# Mutating a nanobody against CowN

Our target was the N(2)-fixation sustaining protein CowN, from Cereibacter sphaeroides.

Target sequence: MNDQTPDRYVTFLGLDCDAKADRLMDMLAVRIQEDDSRWVGYFRQKLAEKERMATDNLHFVGSQINSLYSYFEELEDADALDLLWHLEHNCC

Starting nanobody, numbered sequentially along the chain: QLQLVESGGGLVQAGGSMRLSCAASRNDDIIYVGWHRQAPGKQRELVAKIVYSIASYADSVKGRFTISRDNTKNTVYLQMNSLKVEDTAVYYCAALERGDYDPYWGQGTQVTVSS

Folding the sequences together gives this model.
């Protein structure tokens, strides 16, 4: 079994669970800068709670999995949805 | 504190070109860089952005503007070609660090396109 080399087309498959969660949180952070939907207020509230409680990213993703799916489905963000599926089935 | 300083603005005639620069005080874990603009009486609008390595543009500037990033110089550029009077605005650089959910903003640089 040889070592897996980086694949230029795979943005997250080689990441461990914490790194996958970090990537998803990056995608969320970027999206809420551009969006004006009700989800922005919801997630800004949850992110403030996360900061206050010092919740790590993987725990946050797990606790918000349904909301994250709903948000990224409304955005039709196929990359975020694919990453969420991997987080849900392999990490959370 | 991440600091952003824009430069390169000024007066240019319609059809001309101009390049804006945005110097960042550090480059660690910046996941988003972008150029926004605000014309008099209008809301600030996104012009161009790079998320990780993927550039994207507002429809009004596609084919005329190019965003680029030089990580060795901690600098983001906006090359603006075929300038129109409608491009007149204050241009702002923005950057988002990983773990932050509010971007840092520069002070802005004025671009004035005269007919």
């Amino acid at each position: 079994m040889n070592d897996q080399t980086p694949d230029r087309y795979v943005t997250f498959l080689g990441l461990d669970c914490d790194a996958k969660a970090d990537r998803l949180m990056d995608m969320l952070a970027v999206r809420i800068q551009e969006d004006d939907s009700r989800w922005v207020g919801y997630f800004r509230q949850k992110l403030a709670e996360k900061e206050r409680m010092a919740t790590d990213n993987l725990h946050f993703v797990g606790s918000q999995i349904n909301s994250l799916y709903s948000y990224f489905e409304e955005l039709e963000d196929a990359d975020a949805l694919d990453l969420l599926w991997h987080l849900e089935h392999n990490c959370c | 504190q991440l600091q952003l300083v824009e430069s390169g603005g000024g007066l240019v005639q319609a059809g001309g070109s101009m390049r804006l620069s945005c110097a960042a005080s550090r480059n660690d874990d910046i996941i988003y860089v972008g150029w926004h603009r605000q014309a008099p009486g209008k809301q600030r609008e996104l012009v161009a952005k790079i998320v990780y390595s993927i550039a994207s543009y507002a429809d009004s500037v596609k084919g005329r503007f190019t965003i680029s990033r030089d990580n060795t110089k901690n600098t983001v550029y906006l090359q603006m070609n075929s300038l129109k009077v409608e491009d007149t605005a204050v241009y702002y650089c923005a950057a988002l660090e990983r773990g932050d959910y509010d971007p840092y903003w520069g002070q802005g640089t004025q671009v004035t396109v005269s007919s």

Every structure here was computed, and every binding outcome was inferred from those predictions rather than measured.

## Design 1

The Tyr52→Gln variant looked, in prediction, like neither a better nor a worse binder than the starting nanobody, our first template. In CDR2, tyrosine had packed against and hydrogen-bonded to target Arg23 and Asp26, while glutamine made no lasting contact. Those bonds seemed dispensable, and the template stayed.

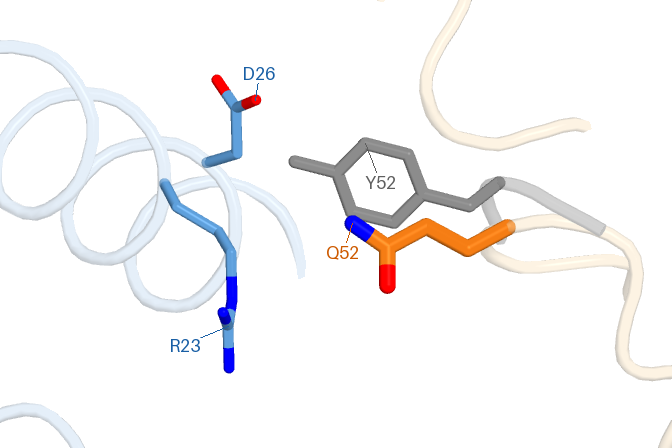
Here is Tyr52→Gln, old side chain gray and new orange, with target Arg23 and Asp26 in blue. Each close-up shows one of several predicted models, with close polar atoms joined by dashes; the discussion ignores those that don't recur across predictions.

## Design 2

With Arg98→Tyr + Pro103→Ser, predicted binding weakened. In CDR3, arginine had formed a salt bridge with target Asp26, and proline had rested against target Gln33. Either loss could have mattered, but the variant could not be placed reliably on CowN.

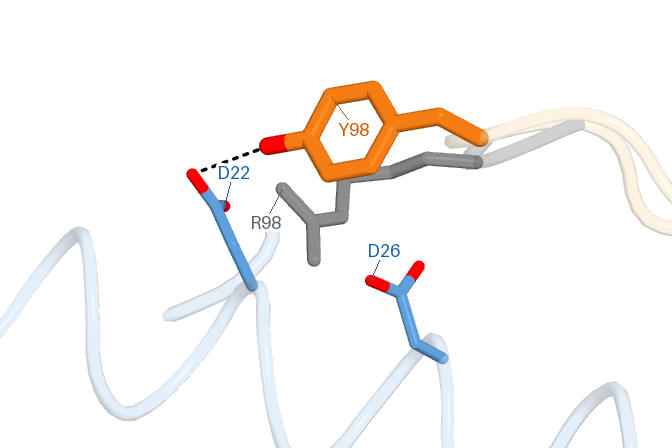
Arg98→Tyr appears beside target Asp22 and Asp26.

## Design 3

Given Val51→Ala + Arg98→Ser + Tyr101→Phe, the nanobody was predicted to bind slightly more readily, and it became the template. Alanine only grazed target Val30, and serine replaced the salt bridge to target Asp26 with a hydrogen bond. Phenylalanine kept tyrosine's place on the target's hydrophobic patch of Met25, Ala29 and Leu47. No single mutation could claim the gain.

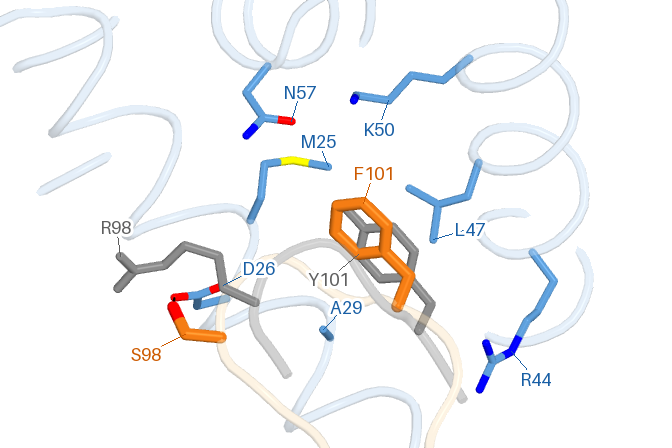
Tyr101→Phe and Arg98→Ser appear with target Met25, Asp26, Ala29 and Leu47.

## Design 4

The Lys49→Asn + Phe101→Thr variant looked like a better binder in the model and took over as template. Notice what it gave up: asparagine lost lysine's salt bridge to target Glu34, and threonine kept only target Leu47 from the hydrophobic patch. The contacts did not explain this improvement.

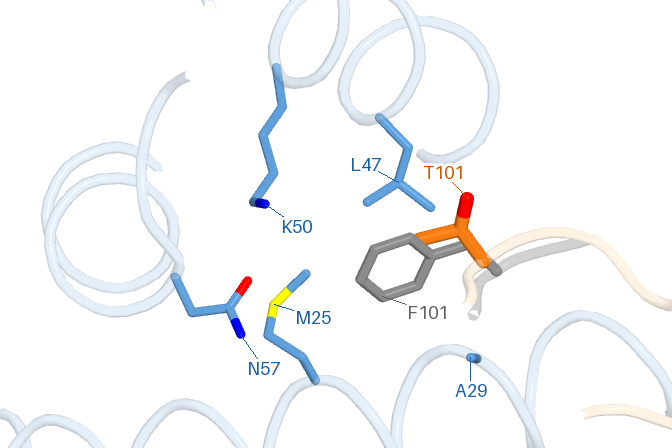
Phe101→Thr is shown with target Met25, Ala29 and Leu47.

## Design 5

With Ser98→Arg + Asp100→Gly + Thr101→Phe, computed binding held steady. The ring regained the hydrophobic patch, and backbone hydrogen bonds to target Gln33 and Arg44 returned. Arginine hardly reached target Asp26, while glycine, like aspartate, merely brushed target Ala29. Gains and losses may have cancelled.

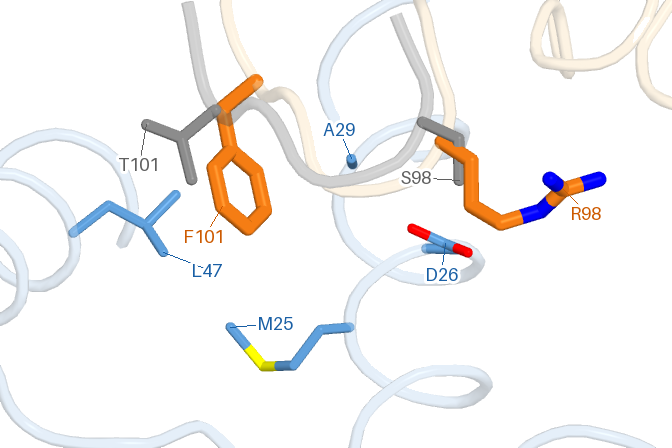
Thr101→Phe and Ser98→Arg appear with target Met25, Asp26, Ala29 and Leu47.

## Design 6

Carrying Leu96→Ile, the nanobody was expected to bind less readily. This CDR3 leucine had nestled against target Ala29 and Val30, whereas isoleucine leaned on target Gln33. The two are equal in size, so shape probably mattered: branching nearer the backbone seemed to fit this helix surface less well.

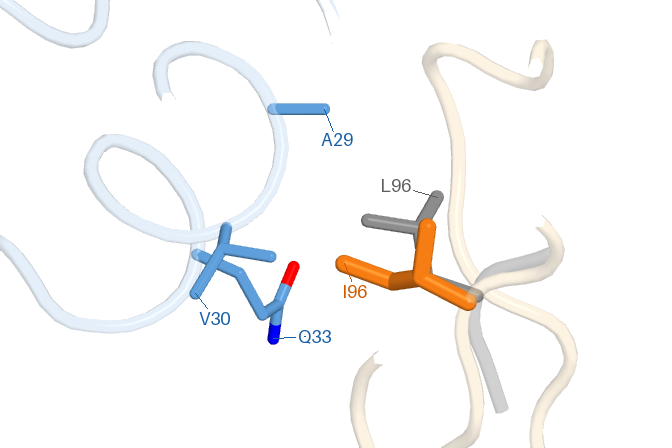
Leu96→Ile is drawn with target Ala29, Val30 and Gln33.

## Design 7

The Asn49→Arg + Ser98→Arg variant was modelled as a far worse binder than the template. Both arginines made salt bridges, to target Glu34 and Asp26 respectively. But binder Leu96 left target Val30, and binder Gly99 lost its backbone hydrogen bond to target Asp26. Accommodating two long, charged side chains may have spoiled the close fit nearby.

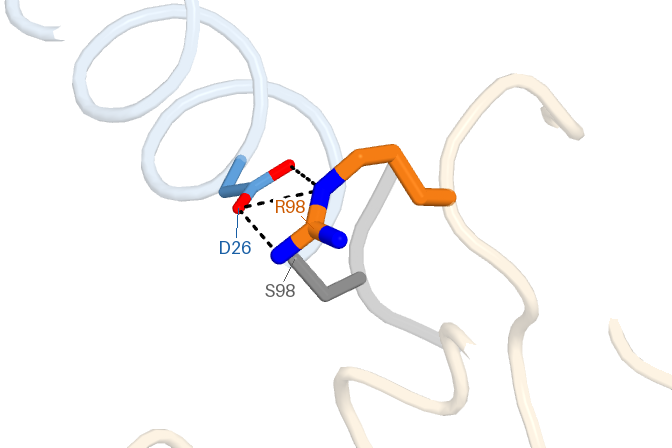
Ser98→Arg appears beside target Asp26.

## Design 8

With Tyr52→Asp + Leu96→Trp + Ser98→Asn + Asp102→Gln, predicted binding fell sharply. In the template, Tyr52 and Leu96 had both covered target Val30, and Ser98 had bonded to target Asp26. A charge and a bulky ring plausibly suited that nonpolar surface poorly, though the new arrangement was too uncertain to read.

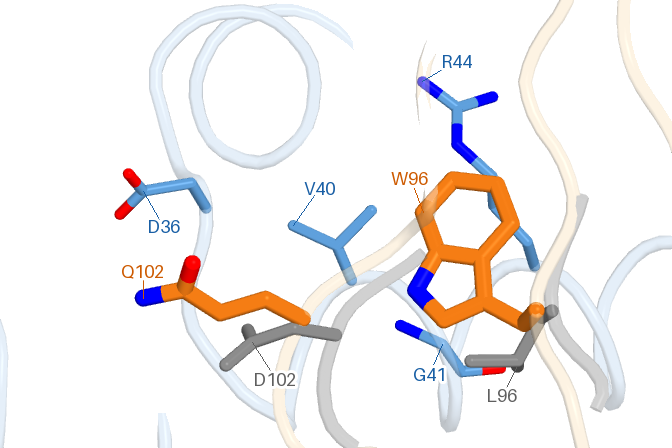
Leu96→Trp and Asp102→Gln appear with target Asp36, Val40, Gly41 and Arg44, the old binder overlaid on the new pose.

## Design 9

After Thr101→Tyr, the nanobody was predicted to bind slightly more readily, giving us a new template. Threonine had touched only target Leu47. Tyrosine added packing on target Met25, a backbone hydrogen bond to target Gln33, and hydrogen bonds to target Lys50 and Asn57. A ring tipped with a hydroxyl seemed to suit this greasy patch with its polar rim.

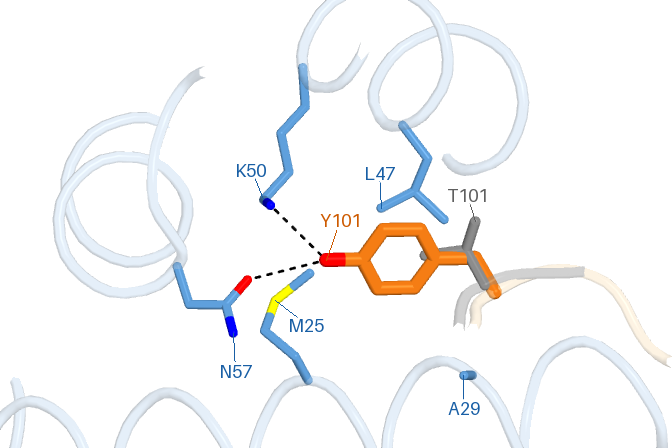
Thr101→Tyr is shown among target Met25, Leu47, Lys50 and Asn57.

## Design 10

The Ile31→Val + Tyr52→Phe + Tyr101→Phe variant looked about equal to the template in prediction. In CDR1, the shorter valine loosened its hold on target Asp26 and Val30, while binder Phe52 spread from target Val30 onto Asp26 and Met27. Binder Phe101 stayed on its patch without the bonds to target Lys50 and Asn57. Extra packing perhaps offset the losses.

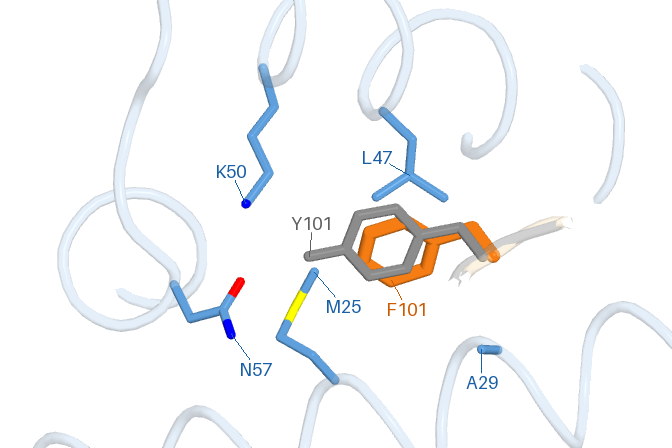
Tyr101→Phe appears with target Met25, Leu47, Lys50 and Asn57.

## Design 11

With Val33→Ile + Ser98→Arg + Tyr101→Phe, modelled binding weakened. Binder position 33 made no stable contact either way. Arginine paired with target Asp26 but also approached the positive target Arg23, and phenylalanine lost tyrosine's hydrogen bonds. Repulsion may have contributed, although the three effects could not be separated.

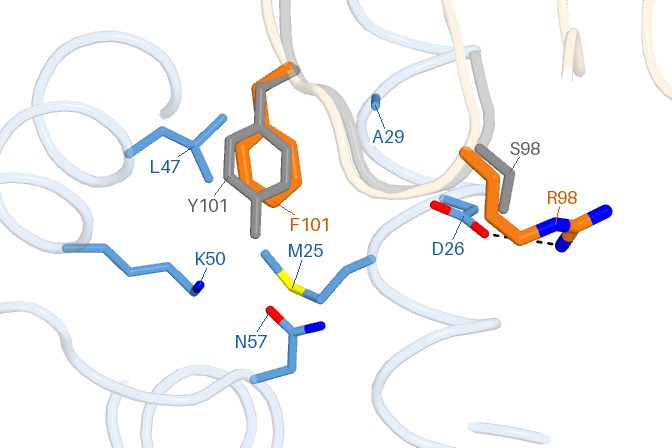
Tyr101→Phe and Ser98→Arg are drawn with target Asp26, Leu47, Lys50 and Asn57.

## Design 12

Bearing Ala51→Asn + Tyr52→Trp + Tyr101→Gln + Pro103→Leu, the nanobody was expected to bind less readily. Asparagine gained a hydrogen bond to target Glu34, tryptophan covered more surface, and leucine kept proline's contact with target Gln33. Glutamine, however, let go of target Met25, Lys50 and Asn57, a loss that may have outweighed the additions.

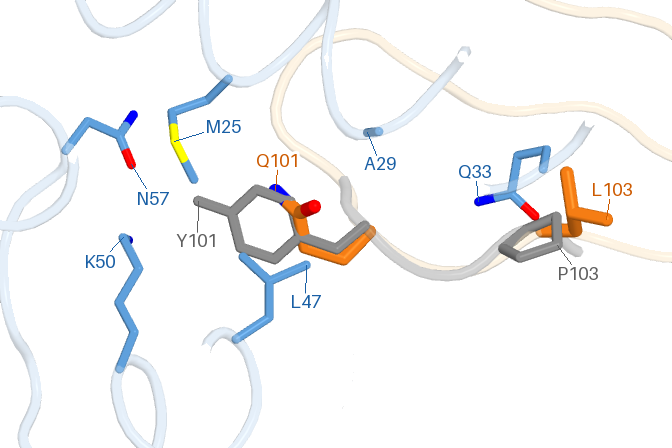
Tyr101→Gln and Pro103→Leu appear with target Met25, Gln33 and Leu47.

## Design 13

The Tyr52→Gln + Leu96→Arg variant looked like a much poorer binder in the model. Both old residues had lain against target Val30, and their replacements could not be located with confidence. Recall that glutamine at 52 was tolerated in design 1, on an earlier template. Suspicion therefore fell on putting a charge in leucine's hydrophobic seat.

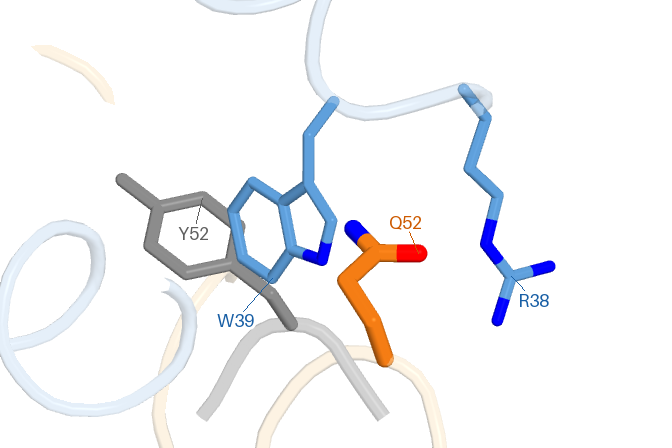
Tyr52→Gln appears with target Arg38 and Trp39, the old binder overlaid on the new pose.

## Design 14

With Asn49→Lys + Tyr52→Phe + Ala55→Ile + Tyr101→Phe, computed binding weakened. Lysine restored the salt bridge to target Glu34, binder Phe52 met target Met27 and Val30, and isoleucine found no steady partner. Binder Phe101 lost the hydroxyl's bonds, while binder Asp102 came near the like-charged target Glu51. As in design 7, a positive residue at 49 accompanied a decline, without being isolated as its cause.

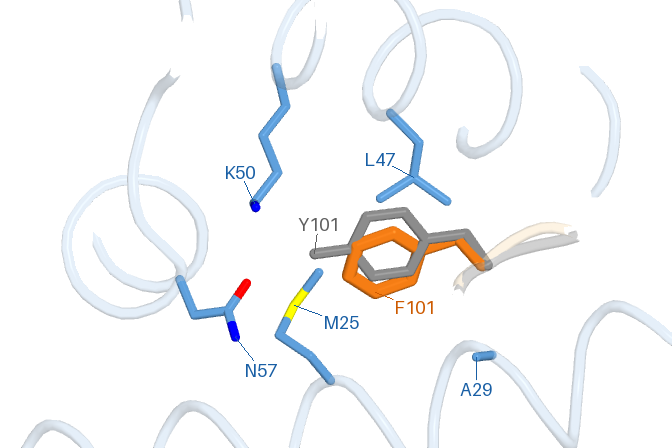
Tyr101→Phe is shown with target Met25, Leu47, Lys50 and Asn57.

## Design 15

Given Ser98→Arg alone, the nanobody was predicted to bind less readily. Serine's hydrogen bond to target Asp26 gave way to a glancing contact, and binder Tyr52 left target Val30 for target Arg8. On this template, the longer side chain apparently disturbed how the loops sat.

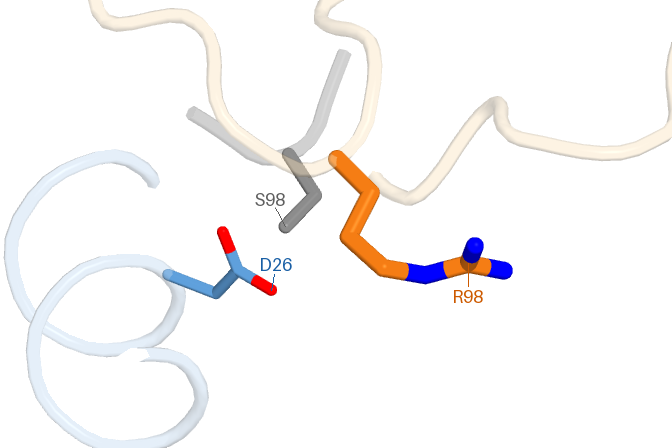
Ser98→Arg appears with target Asp26, the old binder overlaid on the new pose.

## Design 16

The Pro103→Phe variant was modelled as a worse binder than the template. Proline had touched target Gln33, and phenylalanine reached target Val30 and Glu34 as well. But the nanobody shifted, and its Ile31 and Tyr52 both came off target Val30. The large ring probably won its contacts at their expense.

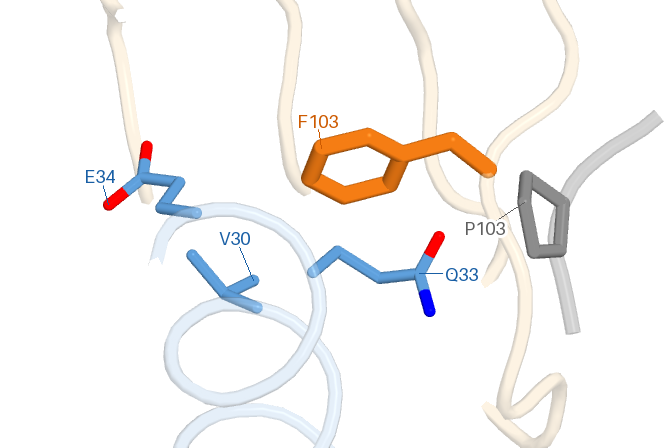
Pro103→Phe is drawn with target Val30, Gln33 and Glu34.

## Design 17

With Ile31→Val + Tyr52→Phe + Tyr101→Phe + Asp102→Glu, predicted binding held steady. As in design 10, the binder's Val31 loosened, Phe52 spread out and Phe101 stayed on its patch. Glutamate preserved aspartate's salt bridge to target Arg44, suggesting that either acid could serve there.

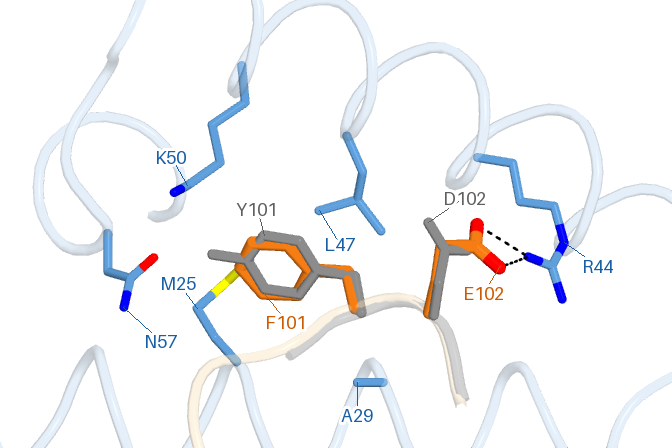
Tyr101→Phe and Asp102→Glu appear with target Met25, Arg44, Leu47 and Lys50.

## Design 18

Carrying Tyr52→Phe + Ala55→Ile + Ser98→Arg + Pro103→Leu, the nanobody was expected to bind more readily, and it became the template. Phenylalanine extended from target Val30 across Asp26 and Met27, while isoleucine had no steady contact. Arginine formed a salt bridge with target Asp26, and leucine took proline's place against target Gln33.

Remember that this arginine had hurt on its own. Its effect apparently depended on its companions, or their benefit outweighed its cost.

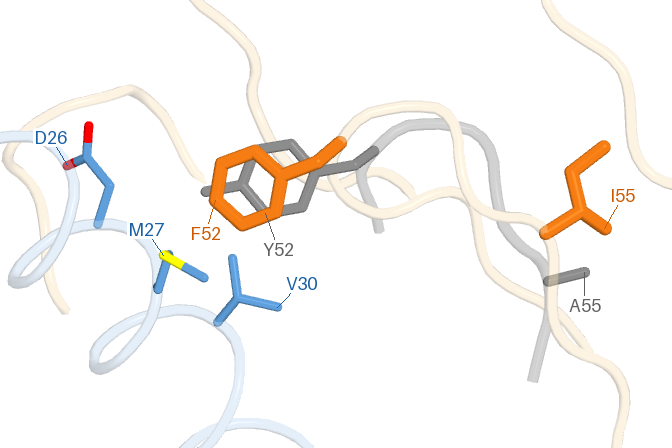
Tyr52→Phe and Ala55→Ile are shown with target Asp26, Met27 and Val30.

## Design 19

The Ala51→Val + Tyr101→Phe variant looked like a worse binder than the new template in prediction. Phenylalanine kept tyrosine's contacts. Valine pressed onto target Val30, which alanine had only grazed, while binder Tyr32 and Phe52 both left it. Crowding there was a plausible cause, though valine was not tested alone.

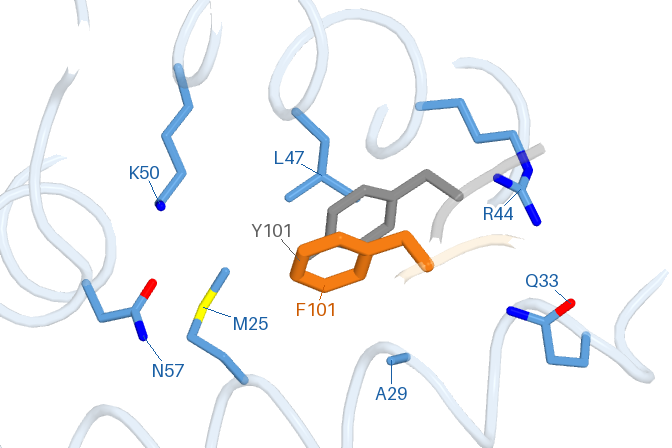
Tyr101→Phe appears among target Met25, Ala29, Gln33, Arg44 and Leu47.

## What this target wants from a binder

The best overall was design 18, predicted to bind far better than the start, with a confidently modelled interface. Its net changes were Lys49→Asn + Val51→Ala + Tyr52→Phe + Ala55→Ile + Pro103→Leu.

Final sequence: QLQLVESGGGLVQAGGSMRLSCAASRNDDIIYVGWHRQAPGKQRELVANIAFSIISYADSVKGRFTISRDNTKNTVYLQMNSLKVEDTAVYYCAALERGDYDLYWGQGTQVTVSS

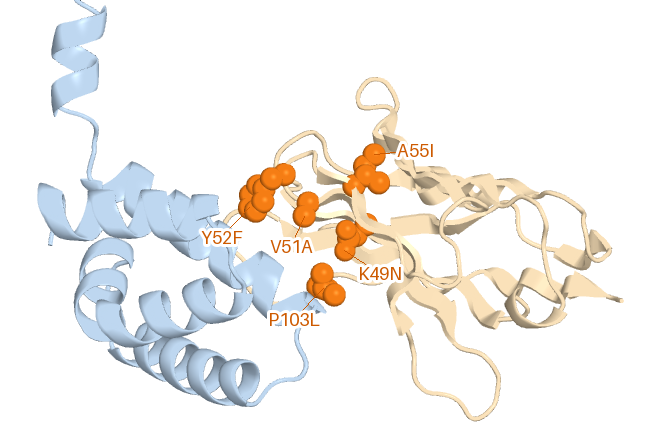
The whole final complex shows the target in pale blue, the binder in pale orange, and side chains changed from the start as orange spheres.

So what did the predictions favor? First came hydrophobic cover around target Val30, supplied by the binder's Ile31, Tyr32, Phe52 and Leu96. Every design that replaced that leucine fared worse. Next came tyrosine at binder position 101, on target Met25, Ala29 and Leu47, although its edge over threonine was slight and phenylalanine was sometimes tolerated.

Around that core, the predictions favored a binder with an acid at 102 facing target Arg44, a Gly99 backbone bond to target Asp26, a neutral asparagine at 49 by target Glu34, and a small residue at 51. Position 98 could meet target Asp26 with serine or, in suitable company, arginine. Position 103 accepted proline or leucine against target Gln33.

The predictions disfavored reshaping binder position 96, placing phenylalanine at 103 and, less certainly, putting positive charge at 49. New salt bridges and bulkier side chains repeatedly failed to help when the existing packing on target Val30 was lost.